Side-chain changes in a minibinder against an FMN-binding protein

The target is a pyridoxamine 5'-phosphate oxidase-related FMN-binding protein from Desulfonatronovibrionaceae.

Target sequence: MLETIKEIIHQNDLAVLATSHEDRPHCSLMAYVPDSDCTRIYLLTLKDSRKFANISRNPYVSLLVDTRDPHEPRKDYKALTISGTCAPADTTEQEKLRQDMVKQHPQLKELADKPDCVLLVVNINSFLLLDGVSTAHYIELDDQTAR

Starting binder sequence: SPLEAEVEAGLKEWRRALASKEVPAMAAAIVQMSAYKVYLKKSLRRARRMLAEGEGDEREVREEIAMLERLLKKVTELYIEVFTEFLRENPENL

Modelled complex:
């Protein structure tokens, strides 16, 4: 099951990011890049954005990857919810990760060139895969040795 | 082919979304094109596997691969154009 989830993550490149501020949710349509092990998701935004303000106050986020296929029957739809915590990447990683983001997502080039651009890292806590109408799979990542 | 006609009709609609510069129209186009990109990539993997395994008529499979590659290129290029403009029109929604 984890391999199926990683496959969905690698095959798609678009997600809805959900953040919140004082019980008010905000959704953004985001291009993303996962790390090779699908333990982190990279996103690019501006420091003057609603989502950046939200994560500065509440780091808990969700990402929704919708695998809707224009020709697949509804019973074959998959929806992946990725839950985790979001923070800016370390300053030492920002430039390299931005370059990789733009290589994979050329539409981000102008954004990446802005002085207030920031790369975000979502550290993944769990996956919820809805597989068709009635099947759900939940996986919690155990990547924290300090617990 | 029916798929070719379908995607070409979509490209026409998505180009109209780009020209409109309307945020909801461009966002919808981005989502739709993302779904087609996934579908075309999946279809391409399937067709390439068929060619490698000698399944079906080789000429027909090669023609399908060429068609899928052409469509994927067109959708991907327009996706980048629309998404670029979407980000320009809505920096506050990034």

Every structure and every effect on binding described here is predicted by computation, and none is measured.

The first candidate makes the change Y36M in the binder's second helix, and the modelled interface is essentially unchanged. Y36 rests against the target's P70, whereas methionine reaches the neighbouring H71. One modest packing contact seems to substitute for another, so an aromatic ring appears dispensable here. The starting design remains the current lead.

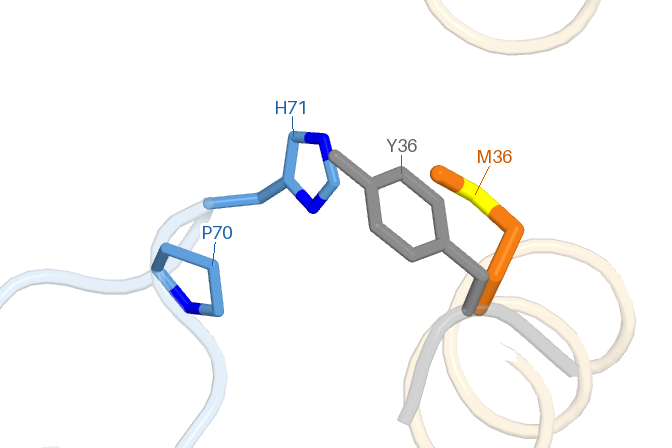
Close-up of Y36M with target P70 and H71, showing the old side chain in gray, the new one in orange and target residues in blue. Dashes in these pictures mark polar contacts in a single prediction; the text goes by what most predictions agree on, which may be fewer bonds.

The next candidate combines V38N in helix 2, R88D in helix 3 and P91V in the C-terminal loop, and is predicted to destabilize the complex severely. N38 gains a hydrogen bond to target N12, and V91 only grazes target L46 and K114. Meanwhile, the salt bridge from R88 to target E110 gives way to two negative groups close together. That repulsion is a likely cause, although the three changes cannot be separated. None is kept.

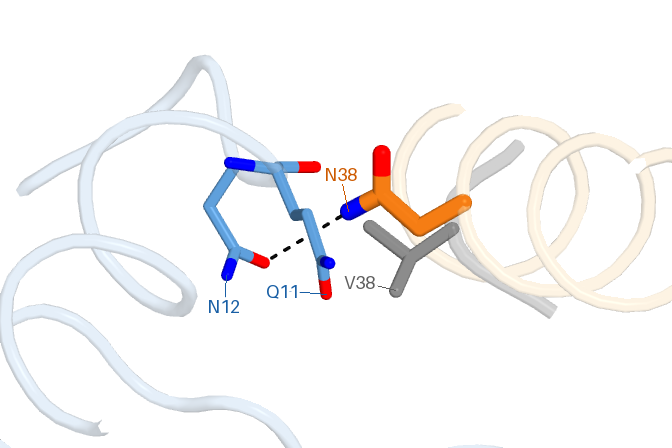
Close-up of V38N with target Q11 and N12.

With I30T and V31F in helix 2 and F83T in helix 3, the modelled interface deteriorates sharply. In the current lead, I30 covers target L14 and L29, and F83 lies against L14 and Q107. T30 hardly reaches L14 and T83 retains only Q107, while F31 meets L29 as valine did. Small, polar threonines probably cover these leucines poorly, but the binder's tail also loses contacts with target K51 and L46. The set is dropped.

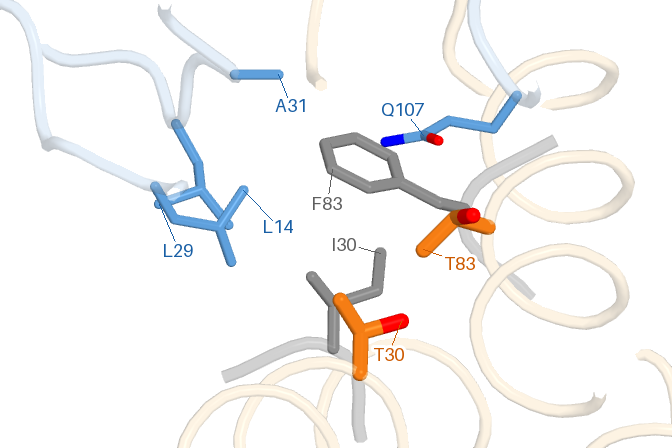
Close-up of F83T and I30T with target L14, L29, A31 and Q107.

A candidate carrying R45A in helix 2 with L87A and R88H in helix 3 is predicted to destabilize the complex greatly. A45 no longer reaches target Q11. A87 and H88 both sit against target E110, and histidine forms a hydrogen bond to it, but being mostly neutral it is a weak substitute for arginine in a salt bridge. Binder I30 and F83 also come away from target L14. Either loss could matter, and the current lead stands.

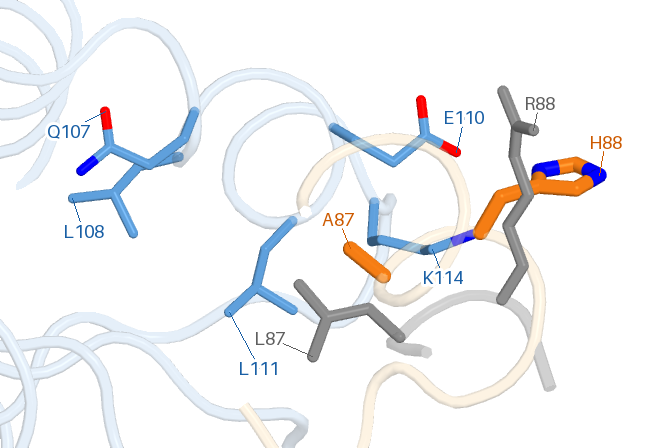
Close-up of L87A and R88H with target Q107, L108, E110, L111 and K114.

The single change K37F, in helix 2, makes the modelled interface deteriorate. Lysine forms a salt bridge with target D13, whereas phenylalanine merely brushes it. Binder S34 and Y79 pick up hydrogen bonds to D13, apparently without making up the difference, and contacts with target L14, L46 and K51 are lost. Position 37 seems to need a positive charge facing the aspartate, and K37 stays.

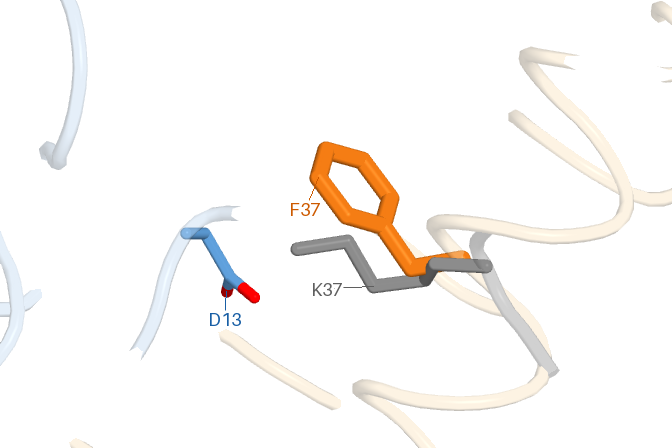
Close-up of K37F with target D13.

Y79W, in helix 3, is predicted to destabilize the complex by a wide margin. Tyrosine lies only loosely near target D13, L14 and Q107. Tryptophan presses against D13 and Q107, and binder L87 and N93 gain contacts too, so the contacts do not explain the result. The larger ring may crowd this polar spot or shield D13 from water. The change is discarded, a reminder that more contact need not mean a better interface.

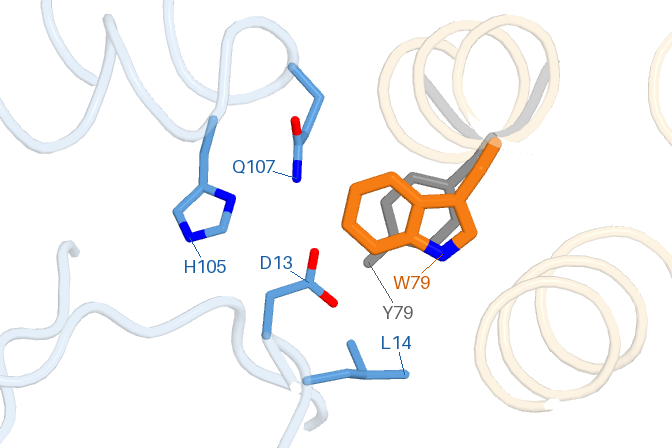
Close-up of Y79W with target D13, L14, H105 and Q107.

When R45F is made alone in helix 2, the predicted stability of the complex stays about the same. Arginine leans on target Q11, while phenylalanine finds no lasting partner. The Q11 contact therefore appears to contribute little, which suggests that R45A was not the main problem in the earlier combination. The current lead keeps R45.

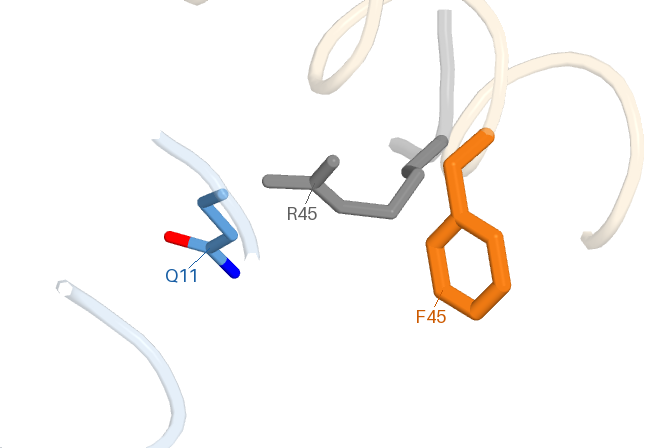
Close-up of R45F with target Q11.

Another candidate joins V31I and K41R in helix 2 with I80T in helix 3, and the modelled interface holds steady. I31 meets target L29 as valine does, and R41 comes only faintly into contact with target Q11 and D13. T80 keeps isoleucine's contacts with target P106 and Q107, perhaps because both side chains are beta-branched and this surface is partly polar. The set is tolerated but not adopted.

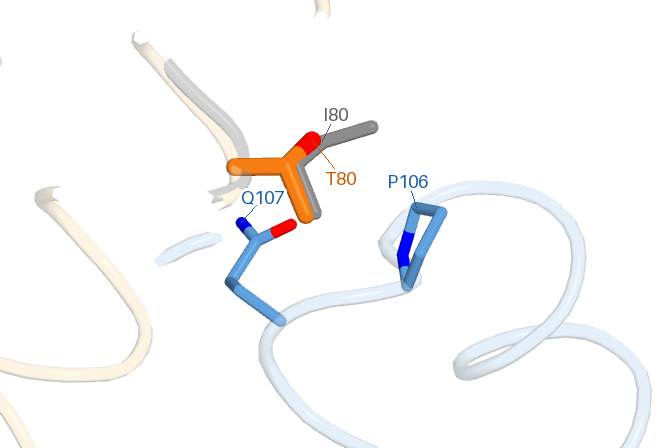
Close-up of I80T with target P106 and Q107.

Together, R45K in helix 2, T84V in helix 3 and P91Y in the terminal loop cause the modelled interface to deteriorate badly. K45 lets go of target Q11, V84 settles against target Q107, and Y91 spreads over target L46, L111 and K114. However, binder N93 loses its backbone hydrogen bond to target K51. Replacing a rigid proline may unsettle the tail, which would also fit the candidate containing P91V, though neither tests this alone. The current lead is retained.

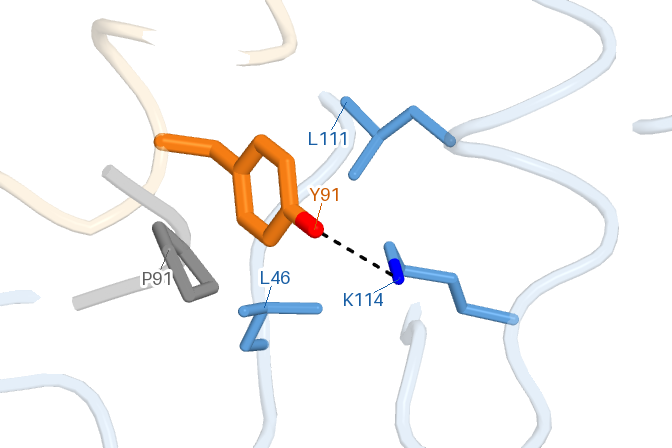
Close-up of P91Y with target L46, L111 and K114.

K42H and R45N in helix 2, made with R88Y in helix 3, are predicted to destabilize the complex. None of the new side chains holds on to the target, so the salt bridges from K42 to target D69 and from R88 to target E110 disappear along with the Q11 contact. Since position 45 tolerates losing its partner, the missing charge pairs are the likelier explanation. These changes are set aside.

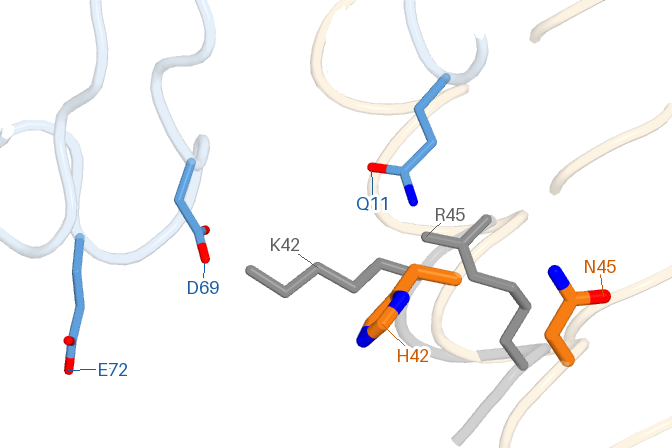
Close-up of K42H and R45N with target Q11, D69 and E72.

The following candidate has R45N in helix 2, F83A in helix 3 and L94Y at the C-terminus, and its modelled interface deteriorates. L94 fastens the tail through backbone hydrogen bonds to target T45 and K51 and side-chain contact with L46 and L111. Y94 abandons that site for target L14, Q107 and L108, hydrogen bonding to Q107. A83 no longer reaches L14, and N45 leaves Q11. The tyrosine may be moving into space vacated by F83, at the cost of the original anchor. Nothing is carried forward.

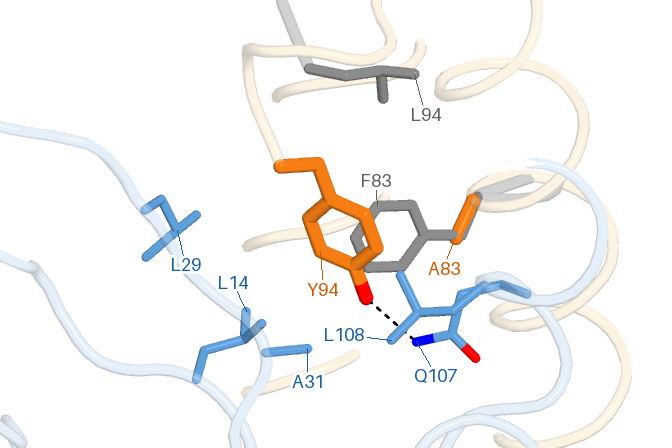
Close-up of L94Y and F83A with target L14, L29, A31, Q107 and L108, with the old binder laid onto the new pose.

F83Y on its own, in helix 3, neither stabilizes nor destabilizes the predicted complex appreciably. Tyrosine keeps the contacts with target L14 and Q107. Nearby, binder L87 gains Q107, while I30 loses L14 and L94 loses L46. Set beside the threonine and alanine candidates, this suggests that position 83 benefits from a ring long enough to reach L14, with or without a hydroxyl. F83 remains.

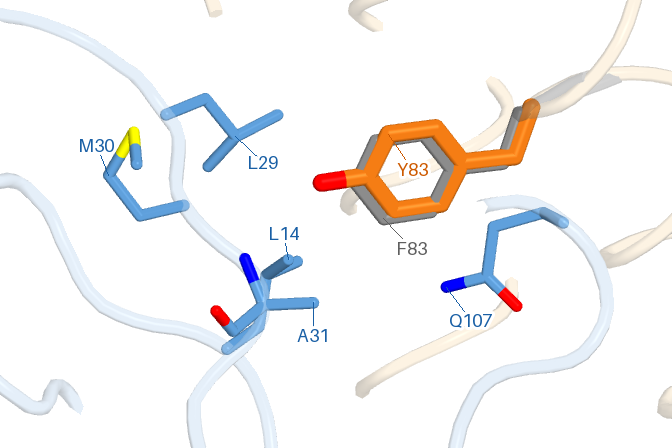
Close-up of F83Y with target L14, L29, M30, A31 and Q107.

With L94R at the C-terminus, the modelled interface improves. Arginine preserves the backbone hydrogen bonds to target T45 and K51 and still lies against L46 and L111, as its long aliphatic stem allows. Next to it, binder N93 gains contact with target S28 and a hydrogen bond to the backbone of L29. A better-seated tail may outweigh the positive charge now near target K114, although that hydrogen bond also appears in candidates that do not improve. This candidate becomes the current lead.

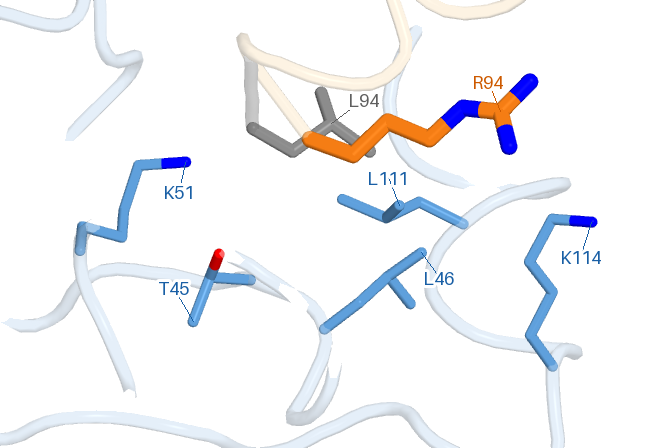
Close-up of L94R with target T45, L46, K51, L111 and K114.

Adding A35K, K37R and K42R, all in helix 2, is predicted to stabilize the complex. A35 scarcely reaches the target, but K35 extends along target P70 and forms a salt bridge with D66, despite the nearby positive R68. R37 maintains the bridge to target D13. R42 restores the bridge to target D69, which K42 no longer holds in the L94R design. Better pairing with these aspartates plausibly explains the gain, though no single change can be credited. All three join L94R in the current lead.

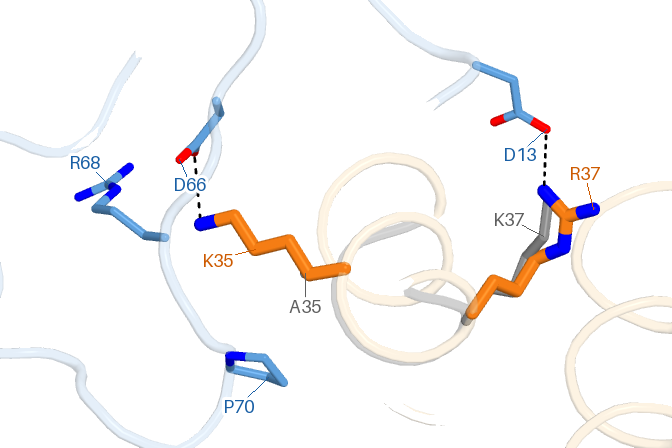
Close-up of A35K and K37R with target D13, D66, R68 and P70.

E6Q, in helix 1, leaves the modelled interface much as it is. Glutamine forms a hydrogen bond to target H71 just as glutamate does, so the position appears to have no need of a negative charge. The current lead keeps E6.

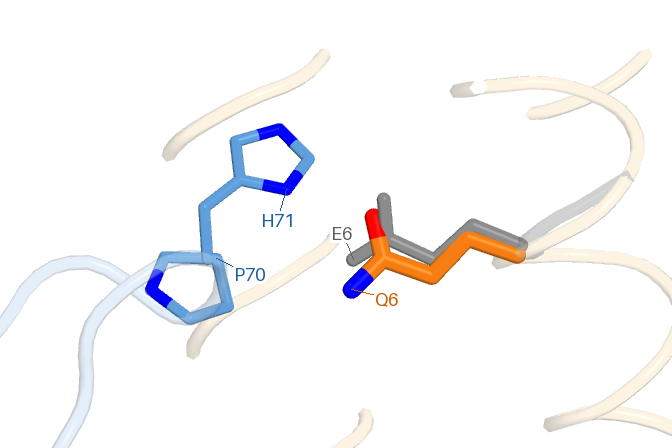
Close-up of E6Q with target P70 and H71.

The change S34E, in helix 2, is predicted to destabilize the complex strongly. Serine fits against target L14. Glutamate keeps that contact and forms a hydrogen bond to the backbone of target D13, but brings its negative charge close to the D13 side chain. Binder I30 also loses L14, and V31 loses L29. Repulsion and added bulk probably disturb the neighbouring hydrophobic contacts, and the change is rejected.

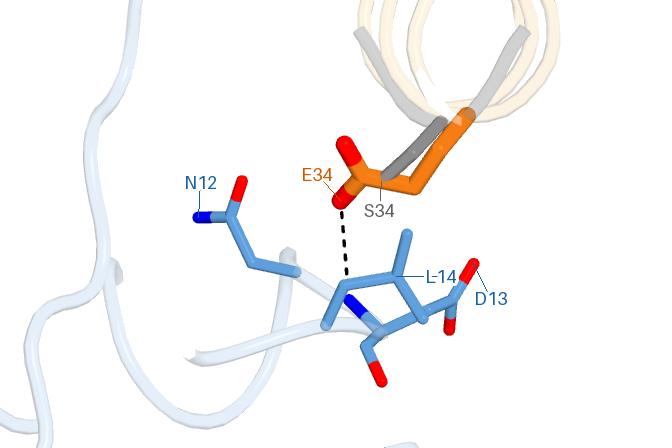
Close-up of S34E with target N12, D13 and L14.

The best design overall carries A35K, K37R, K42R and L94R. Its modelled interface improves on that of the starting design and is predicted with confidence.

Final binder sequence: SPLEAEVEAGLKEWRRALASKEVPAMAAAIVQMSKYRVYLKRSLRRARRMLAEGEGDEREVREEIAMLERLLKKVTELYIEVFTEFLRENPENR

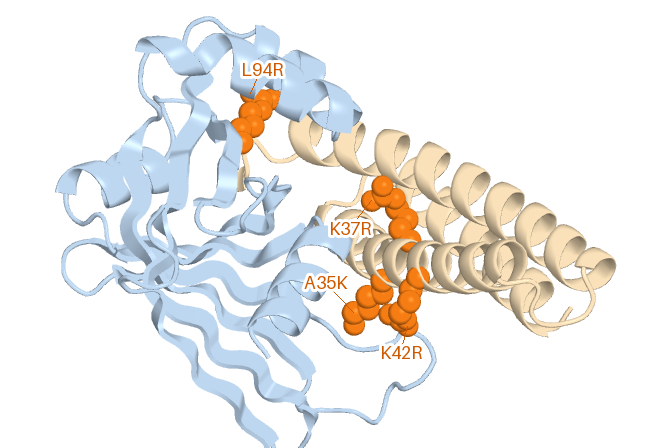
The whole final complex, with the target in pale blue, the binder in pale orange and side chains that differ from the start as orange spheres.

Against this target, the predictions favor hydrophobic cover for L14 and L29, supplied by binder I30, V31 and an aromatic ring at position 83. They also favor long, positive side chains at binder positions 35, 37, 42 and 88, facing target D66, D13, D69 and E110 respectively. Among these charges, only the one at 37 is tested in isolation. At the tail, the preferred residue 94 is arginine, with its backbone bonded to target T45 and K51 and its side chain against L46 and L111. Binder positions 6, 36 and 45 tolerate the single changes tried.

The predictions disfavor negative charge at binder position 34, which seems best kept small, as well as phenylalanine at 37 and tryptophan at 79. With less certainty, because the evidence comes from combined changes, they also argue against an acid at 88, small side chains at 30 and 83, and replacing P91. Added contacts appear most useful when they suit the target's charges and leave the hydrophobic patch and the tail anchor intact.